The target is a nucleotidyltransferase domain-containing protein from Actinomycetota: MEMNSKQVRAALREAGVGVAYLFGSRARADARPDSDVDIGLLLDEPLGLMGELRLATRISEALQVADVDVVDLSRAPLGLRGRVVQEGRLLLDDDPNRRVAFEVRTRMQYFDEHPTLQRLARAHIAHVAERGLNG

The starting design is a helical minibinder of 74 residues: EIDEDELSKKINKEQRKRLRKYYKAALKYAKKNGIDEESIDEFLLEFISESLSDDKIADREFKIFLVRFFRENQ

Co-folded model of the target and the binder:
């Protein structure tokens, strides 16, 4: 299943999305074939409920998966944003300045507000550096 | 007069997952029966509005509502 397919990017662009991430279990190396697909969006304007459902449906059809959850990262809690930046994979980047600003701001906020997570993140980085980035 | 933002705030994660399934099913139904896709948004909004207060966003209620709604729009 190609997460970066033309159809997925086209659906995102038609909805006015310039930056999108795959996150959750599908972004990690432990994804199963039946895992849910979670997509995070950077949005200036909310899609609305119907726009959300429509976009999720178009992407689920393009990927031929049962369900796709789309999340507005511009209005998401810090914890979710932090996970996306830490574990997510970039699906669409038509606005690199916005992407970088989001990632930098989220990392700064996430570590400032979560000292315990900061210690765990340091241990994880050391572990990954020792063994390489394999997922 | 349905306020999408107000409805969206009242819908939990499990209900959103069901609604995504329902949207897909409704689109498939509309395509198969030559029904206008614009009608699907109206249908879903009305379904959610009528079903939310009693936690009736469920498969049985959706199927009943789908058939009734599009029979009335012939």
């Amino acid at each position: 299943m190609e997460m970066n397919s033309k159809q997925v990017r086209a659906a995102l662009r038609e909805a006015g999305v310039g930056v999108a991430y795959l996150f959750g279990s599908r972004a990690r190396a432990d994804a199963r074939p039946d895992s849910d697909v979670d997509i995070g969006l950077l949005l200036d304007e909310p899609l609305g409920l119907m726009g959300e459902l429509r976009l999720a449906t178009r992407i689920s059809e393009a990927l031929q998966v049962a369900d796709v959850d789309v999340v507005d990262l511009s209005r998401a809690p810090l914890g979710l944003r932090g996970r996306v930046v830490q574990e997510g994979r970039l699906l669409l980047d038509d606005d690199p300045n916005r992407r970088v600003a989001f990632e930098v701001r989220t990392r700064m906020q996430y570590f400032d507000e979560h000292p315990t997570l900061q210690r765990l993140a340091r241990a994880h980085i050391a572990h990954v550096a020792e063994r390489g980035l394999n997922g | 007069e349905i306020d999408e933002d107000e409805l969206s705030k009242k819908i939990n994660k499990e209900q959103r997952k069901r609604l995504r399934k329902y949207y897909k099913a409704a689109l498939k139904y509309a395509k198969k029966n030559g029904i206008d896709e614009e009608s699907i948004d109206e249908f879903l909004l009305e379904f959610i509005s009528e079903s939310l207060s009693d936690d009736k966003i469920a498969d049985r209620e959706f199927k009943i509502f789908l058939v009734r709604f599009f029979r009335e729009n012939q």

The site centres on a target helix bearing hydrophobic Leu49, Met50 and Leu53 among charged and polar Glu52, Arg54, Thr57, Ser60 and Glu61. Beside it, a loop and strand of the target expose backbone groups and acidic Asp67 and Asp69. The binder faces this surface mainly with its second and third helices.

All structures here are predicted, and every outcome comes from scoring their interfaces rather than from measurement. Residues belong to the binder unless marked as the target's.

## Variant 1

How does the starting design fare with Arg16→Tyr, Arg20→Val and Tyr23→Thr?

Result: The variant scores far below the start, which remains the running best. Tyr16 lacks the salt bridge to target Glu52, and Val20 loses those to target Asp67 and Asp69, along with a hydrogen bond to the target's Val68 backbone. Thr23 keeps target Leu53 but not Arg54 or Thr57. Removing positive charge and bulk together probably explains the drop.

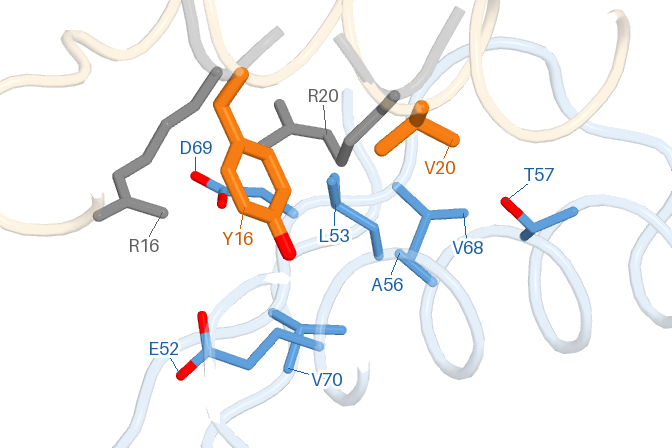
Arg20→Val and Arg16→Tyr near target Glu52, Ala56 and Asp69, with old side chains gray, new ones orange and target residues blue. The close-ups each come from a single predicted structure, whose polar contacts are dashed; some don't hold up in repeat predictions, and the text doesn't count them.

## Variant 2

What follows from Glu4→Leu, Leu7→Phe, Ile11→Ala and Leu27→Gln?

Result: This set scores below the start. Position 4 stops packing against target Met50, and the small Ala11 gives up target Leu49. Phe7 finds no steady partner, while Gln27 only grazes the target. Thinner cover over the hydrophobic patch may be the cost.

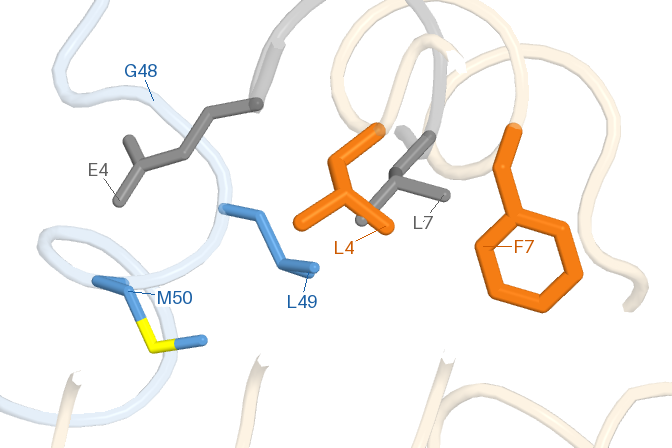
Glu4→Leu and Leu7→Phe near target Leu49 and Met50.

## Variant 3

Where do Glu4→Val, Arg20→His and Asp41→Gln leave the design?

Result: It scores far below the start. His20 retains the hydrogen bond to the target's Val68 backbone but, being shorter and mostly neutral, forms no salt bridge with target Asp67 or Asp69. Gln41 likewise loses the bridge to target Arg54, and Val4 leaves target Met50. The missing charge pairs are a likely cause.

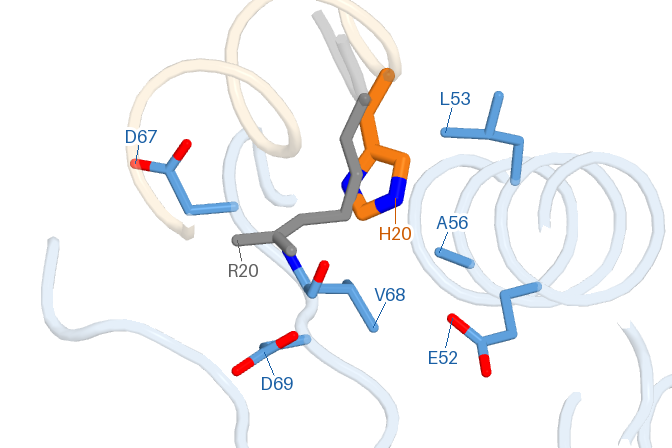
Arg20→His beside target Asp67, Val68 and Asp69.

## Variant 4

What is the effect of Tyr23→Phe, Leu27→Val, Lys28→Gln and Leu52→Ile?

Result: The variant scores above the start and becomes the running best, carrying all four mutations forward. Phe23 covers target Leu53, Arg54 and Thr57 as tyrosine did, so the hydroxyl seems dispensable. Val27 rests against target Thr57, which leucine only brushed, and Glu37 gains a backbone hydrogen bond with target Arg54. Gln28 hardly reaches the target, and Ile52 has no steady contact. A closer fit may explain the gain, though no single mutation can be credited.

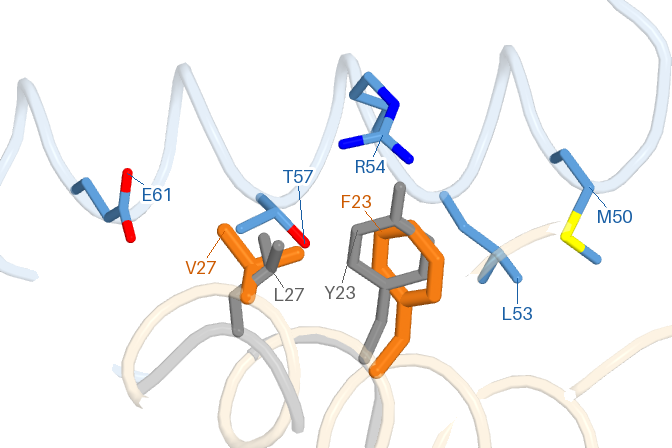
Tyr23→Phe and Leu27→Val near target Leu53, Arg54 and Thr57.

## Variant 5

How does the running best respond to Lys17→Arg, Lys24→Gln, Glu37→Tyr and Glu38→Gln?

Result: The new sequence scores far below it. Gln24 still lies against target Thr57 but lacks lysine's hydrogen bonds to target Ser60 and the Val65 backbone. Tyr37 abandons target Arg54, and Arg17 merely skims target Asp67. These polar losses plausibly add up.

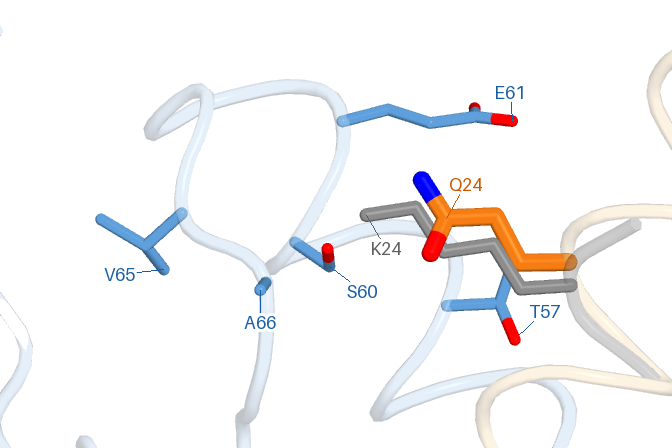
Lys24→Gln near target Thr57, Ser60 and Val65.

## Variant 6

What happens with Lys13→Pro, Ile35→Leu, Glu38→Asp and Ser53→Ile?

Result: Together they score below the running best. Of the replaced residues, only Glu38 even brushes the target, at Arg54. The unchanged Glu37 nevertheless loses its salt bridge and backbone hydrogen bond to that arginine. The effect may be indirect, through a local shift or through proline straining the second helix.

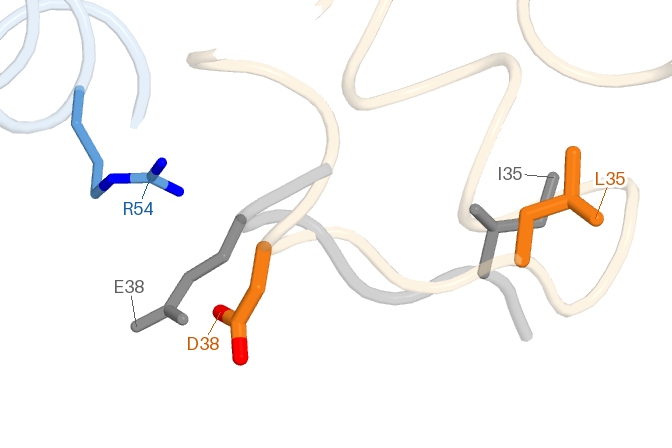
Glu38→Asp and Ile35→Leu with target Arg54.

## Variant 7

How does a design with Lys17→Tyr, Leu19→Phe, Phe23→Leu and Lys31→Glu compare?

Result: It scores far below the running best. Reversing the charge at position 31 breaks a salt bridge with target Glu61. Leu23 no longer reaches target Thr57, Phe19 loses target Leu49, and Arg20 lets go of target Asp67 and Val68. New contacts from the first helix apparently cannot offset these losses along the second.

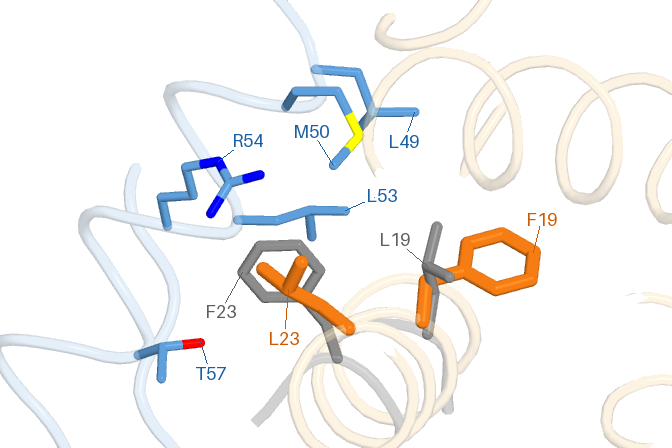
Phe23→Leu and Leu19→Phe near target Leu49, Leu53 and Thr57.

## Variant 8

What do Lys17→Tyr, Phe23→Tyr, Lys24→Gly and Val27→Tyr produce?

Result: They give a design scoring far below the running best. Tyr23 preserves the ring's packing, and Tyr27 adds a hydrogen bond to target Glu61. Gly24, however, has no side chain to reach target Ser60 or Val65, and glycine tends to destabilize helices. That makes it a likely contributor, though it is not isolated.

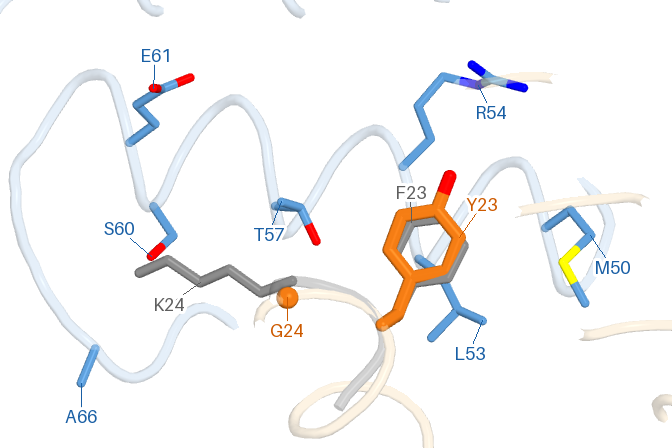
Phe23→Tyr and Lys24→Gly near target Leu53, Thr57 and Ser60.

## Variant 9

How do Ile11→Asp, Lys17→Arg, Phe23→His and Asp41→Ser perform together?

Result: The combination scores far below the running best. His23 keeps the ring's contacts and adds a hydrogen bond to target Thr57. Ser41 loses the salt bridge to target Arg54 and most contact with target Met50, while Glu4 detaches from target Leu49 and Met50. These losses may matter, as may placing a more polar ring against target Leu53.

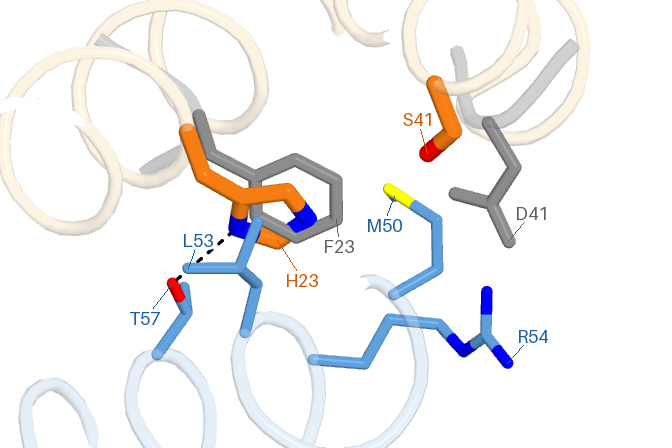
Phe23→His and Asp41→Ser near target Met50, Arg54 and Thr57.

## Variant 10

What comes of Lys17→Arg, Lys24→Glu and Val27→Thr?

Result: The variant scores far below the running best, and its placement on the target is too uncertain to read new contacts. Lys24 donates hydrogen bonds to target Ser60 and the Val65 backbone. Glutamate cannot do that, and may also be repelled by target Glu61 and Asp67.

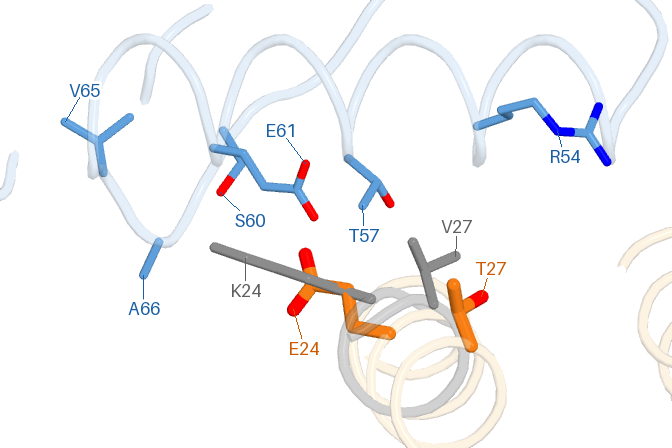
Lys24→Glu and Val27→Thr with target Thr57, Ser60 and Glu61.

## Variant 11

Where does the design stand after Ser8→Asn, Lys24→Arg and Glu38→Pro?

Result: It scores below the running best. Arg24 trades target Ser60 and Val65 for a hydrogen bond to the target's Ala66 backbone and a salt bridge with target Asp67. Asn8 settles against target Leu49, but Glu37 loses its backbone hydrogen bond with target Arg54. These mixed changes offer no clear explanation; proline may disturb the third helix.

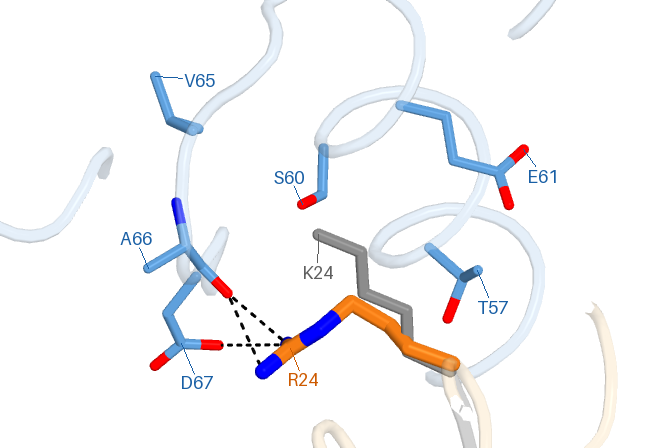
Lys24→Arg near target Ser60, Ala66 and Asp67.

## Variant 12

What is the outcome of Leu7→Tyr, Arg20→Leu, Phe23→Pro and Asp41→Glu?

Result: Scoring far below the running best, this variant has no reliable modelled placement. Leucine cannot replace Arg20's salt bridges with target Asp67 and Asp69. Proline removes the ring that covers target Leu53 and probably distorts the second helix as well.

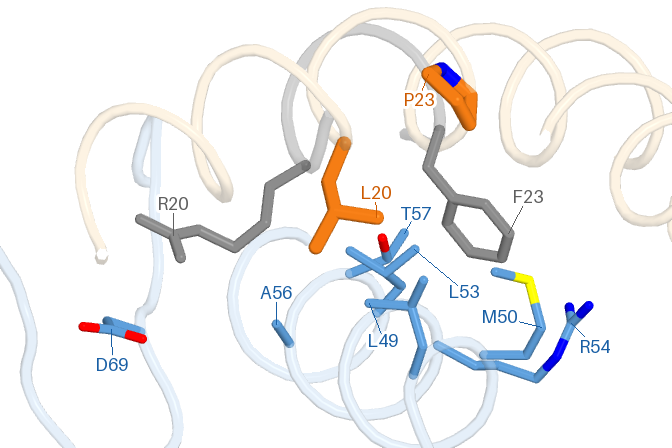
Arg20→Leu and Phe23→Pro, laid onto the earlier design's pose, near target Leu53, Thr57 and Asp69.

## Variant 13

How do Glu4→Arg, Arg16→Leu and Leu45→Ile affect the design?

Result: It scores far below the running best, and no dependable complex emerges. Before mutation, Glu4 hydrogen-bonds to the backbone of target Leu49 and Met50, Arg16 pairs with target Glu52, and Leu45 lies against target Met50. An acid suits the exposed backbone amides at a helix's start, so the reversal at position 4 may hurt, alongside the lost charge at 16.

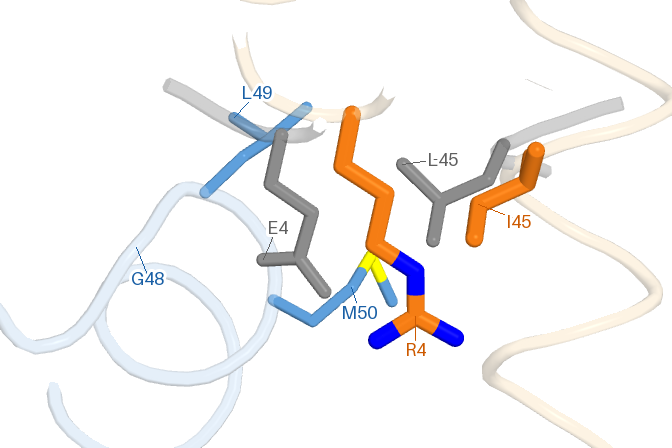
Glu4→Arg and Leu45→Ile with target Leu49 and Met50.

## Variant 14

What changes with Leu19→Ala, Glu37→Phe and Leu44→Val?

Result: This trio scores below the running best. Ala19 keeps target Leu53 but loses target Leu49, which Leu7 and Ile11 now contact. Val44 still meets target Met50, whereas Phe37 gives up target Arg54. Smaller hydrophobic side chains and the lost salt bridge could each contribute.

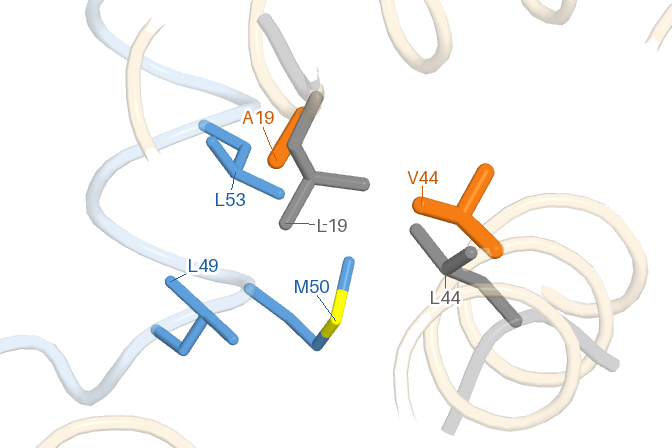
Leu19→Ala and Leu44→Val near target Leu49, Met50 and Leu53.

## Variant 15

How does the design fare with Lys24→Arg, Glu37→Asp and Asp41→Glu?

Result: It scores about level with the running best, and the mutations are not kept. Arg24 holds the hydrogen bond to target Ser60, though not the contacts with target Thr57 and Val65. Asp37 loses target Arg54, but Glu41 still pairs with it and rests on target Met50. With charges preserved, these positions seem to tolerate some change in length.

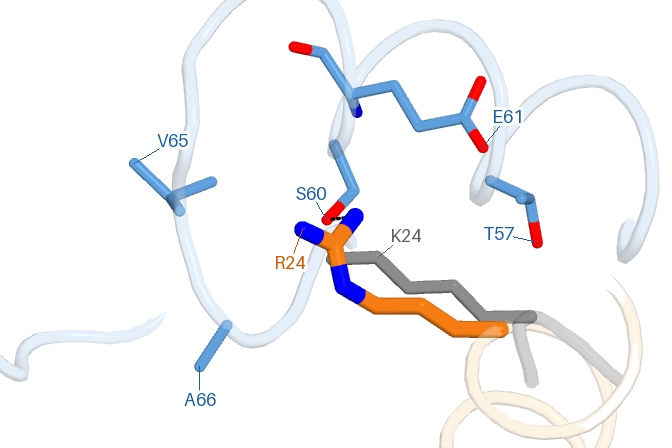
Lys24→Arg near target Thr57, Ser60 and Val65.

## Variant 16

What follows from Glu4→Tyr, Phe23→Ile, Lys31→Asn and Asp41→Gln?

Result: The design scores far below the running best and cannot be placed with confidence. The mutations remove the charges that pair with target Glu61 and Arg54, the acid that meets the backbone of target Leu49 and Met50, and the ring over target Leu53. Their separate effects cannot be told apart.

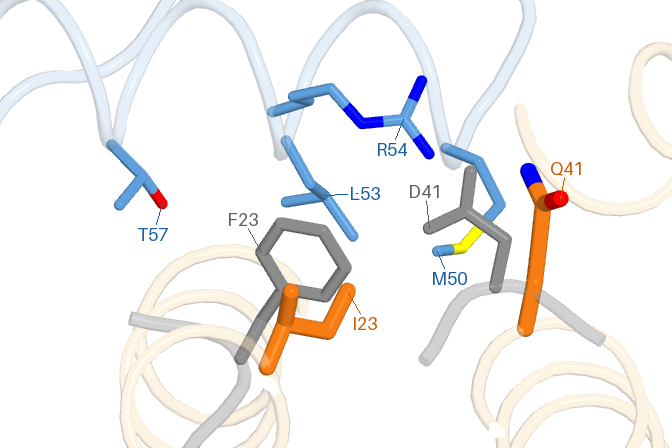
Phe23→Ile and Asp41→Gln with target Met50, Leu53 and Arg54.

## Variant 17

Where do Leu7→Phe, Leu19→Ser, Glu37→Lys and Leu44→Lys lead?

Result: The variant scores far below the running best, again without a trustworthy arrangement. Leu19 and Leu44 lie against the target's Leu49, Met50 and Leu53 patch, which probably suits serine and lysine poorly. Lys37 would also face a like charge in target Arg54.

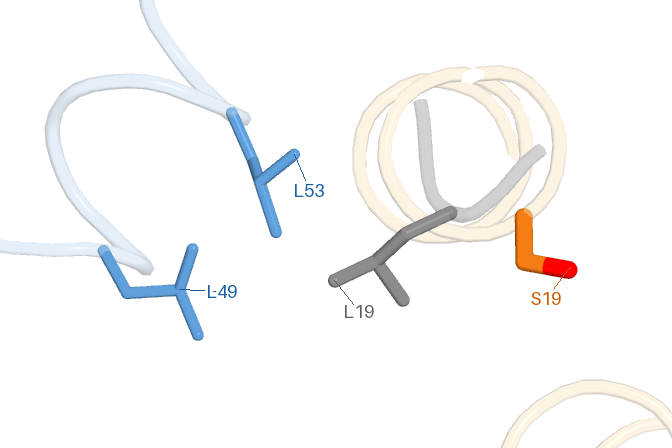
Leu19→Ser, laid onto the earlier design's pose, near target Leu49 and Leu53.

## Variant 18

What is the effect of Ala26→Leu, Lys31→Arg and Arg60→Lys?

Result: This variant scores above the running best and replaces it. Arg31 maintains the salt bridge to target Glu61, while Leu26 and Lys60 make no steady target contact. Phe23 gains target Met50, although Leu19 loses target Leu49 and Glu37 its backbone hydrogen bond with target Arg54. The contacts alone do not explain the gain. Arginine may pair more favorably, or Leu26 may firm up the binder's fold.

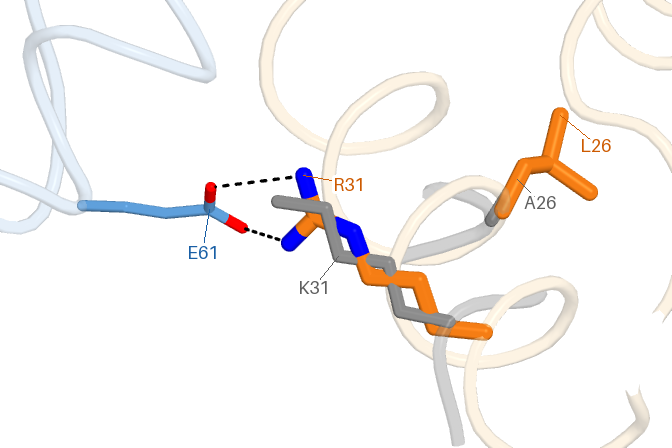
Lys31→Arg and Ala26→Leu with target Glu61.

## What the target wants

Variant 18 is the overall best and scores far above the start, with a confidently predicted interface. It carries Tyr23→Phe, Ala26→Leu, Leu27→Val, Lys28→Gln, Lys31→Arg, Leu52→Ile and Arg60→Lys.

Its sequence is: EIDEDELSKKINKEQRKRLRKYFKALVQYARKNGIDEESIDEFLLEFISESISDDKIADKEFKIFLVRFFRENQ

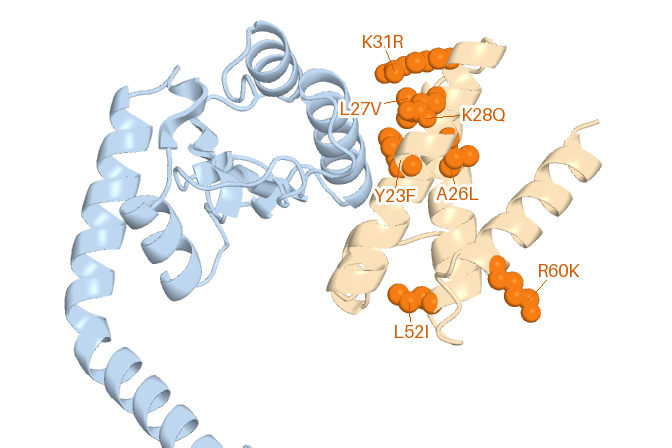
The final complex, with the target pale blue, the binder pale orange and side chains that differ from the start as orange spheres.

The predictions favor a hydrophobic centre ringed by complementary charges, although each position's role is inferred from grouped mutations. At the centre, they favor phenylalanine at 23 and leucines at 19, 44 and 45, which together cover target Met50 and Leu53.

Along the second helix, they favor long, positive side chains: Arg16 for target Glu52, Arg20 for target Asp67 and Asp69, Lys24 or possibly arginine for target Ser60, and arginine or lysine at 31 for target Glu61. Acids are preferred elsewhere, with Glu4 at the backbone of target Leu49 and Met50, and aspartate or glutamate at 41 beside target Arg54. Glu37 also pairs with that arginine, but its contact appears less essential.

For predicted binding, the changes to avoid are neutralizing or reversing these charges, shrinking the central hydrophobic residues or making them polar, and putting proline or glycine into the contacting helices.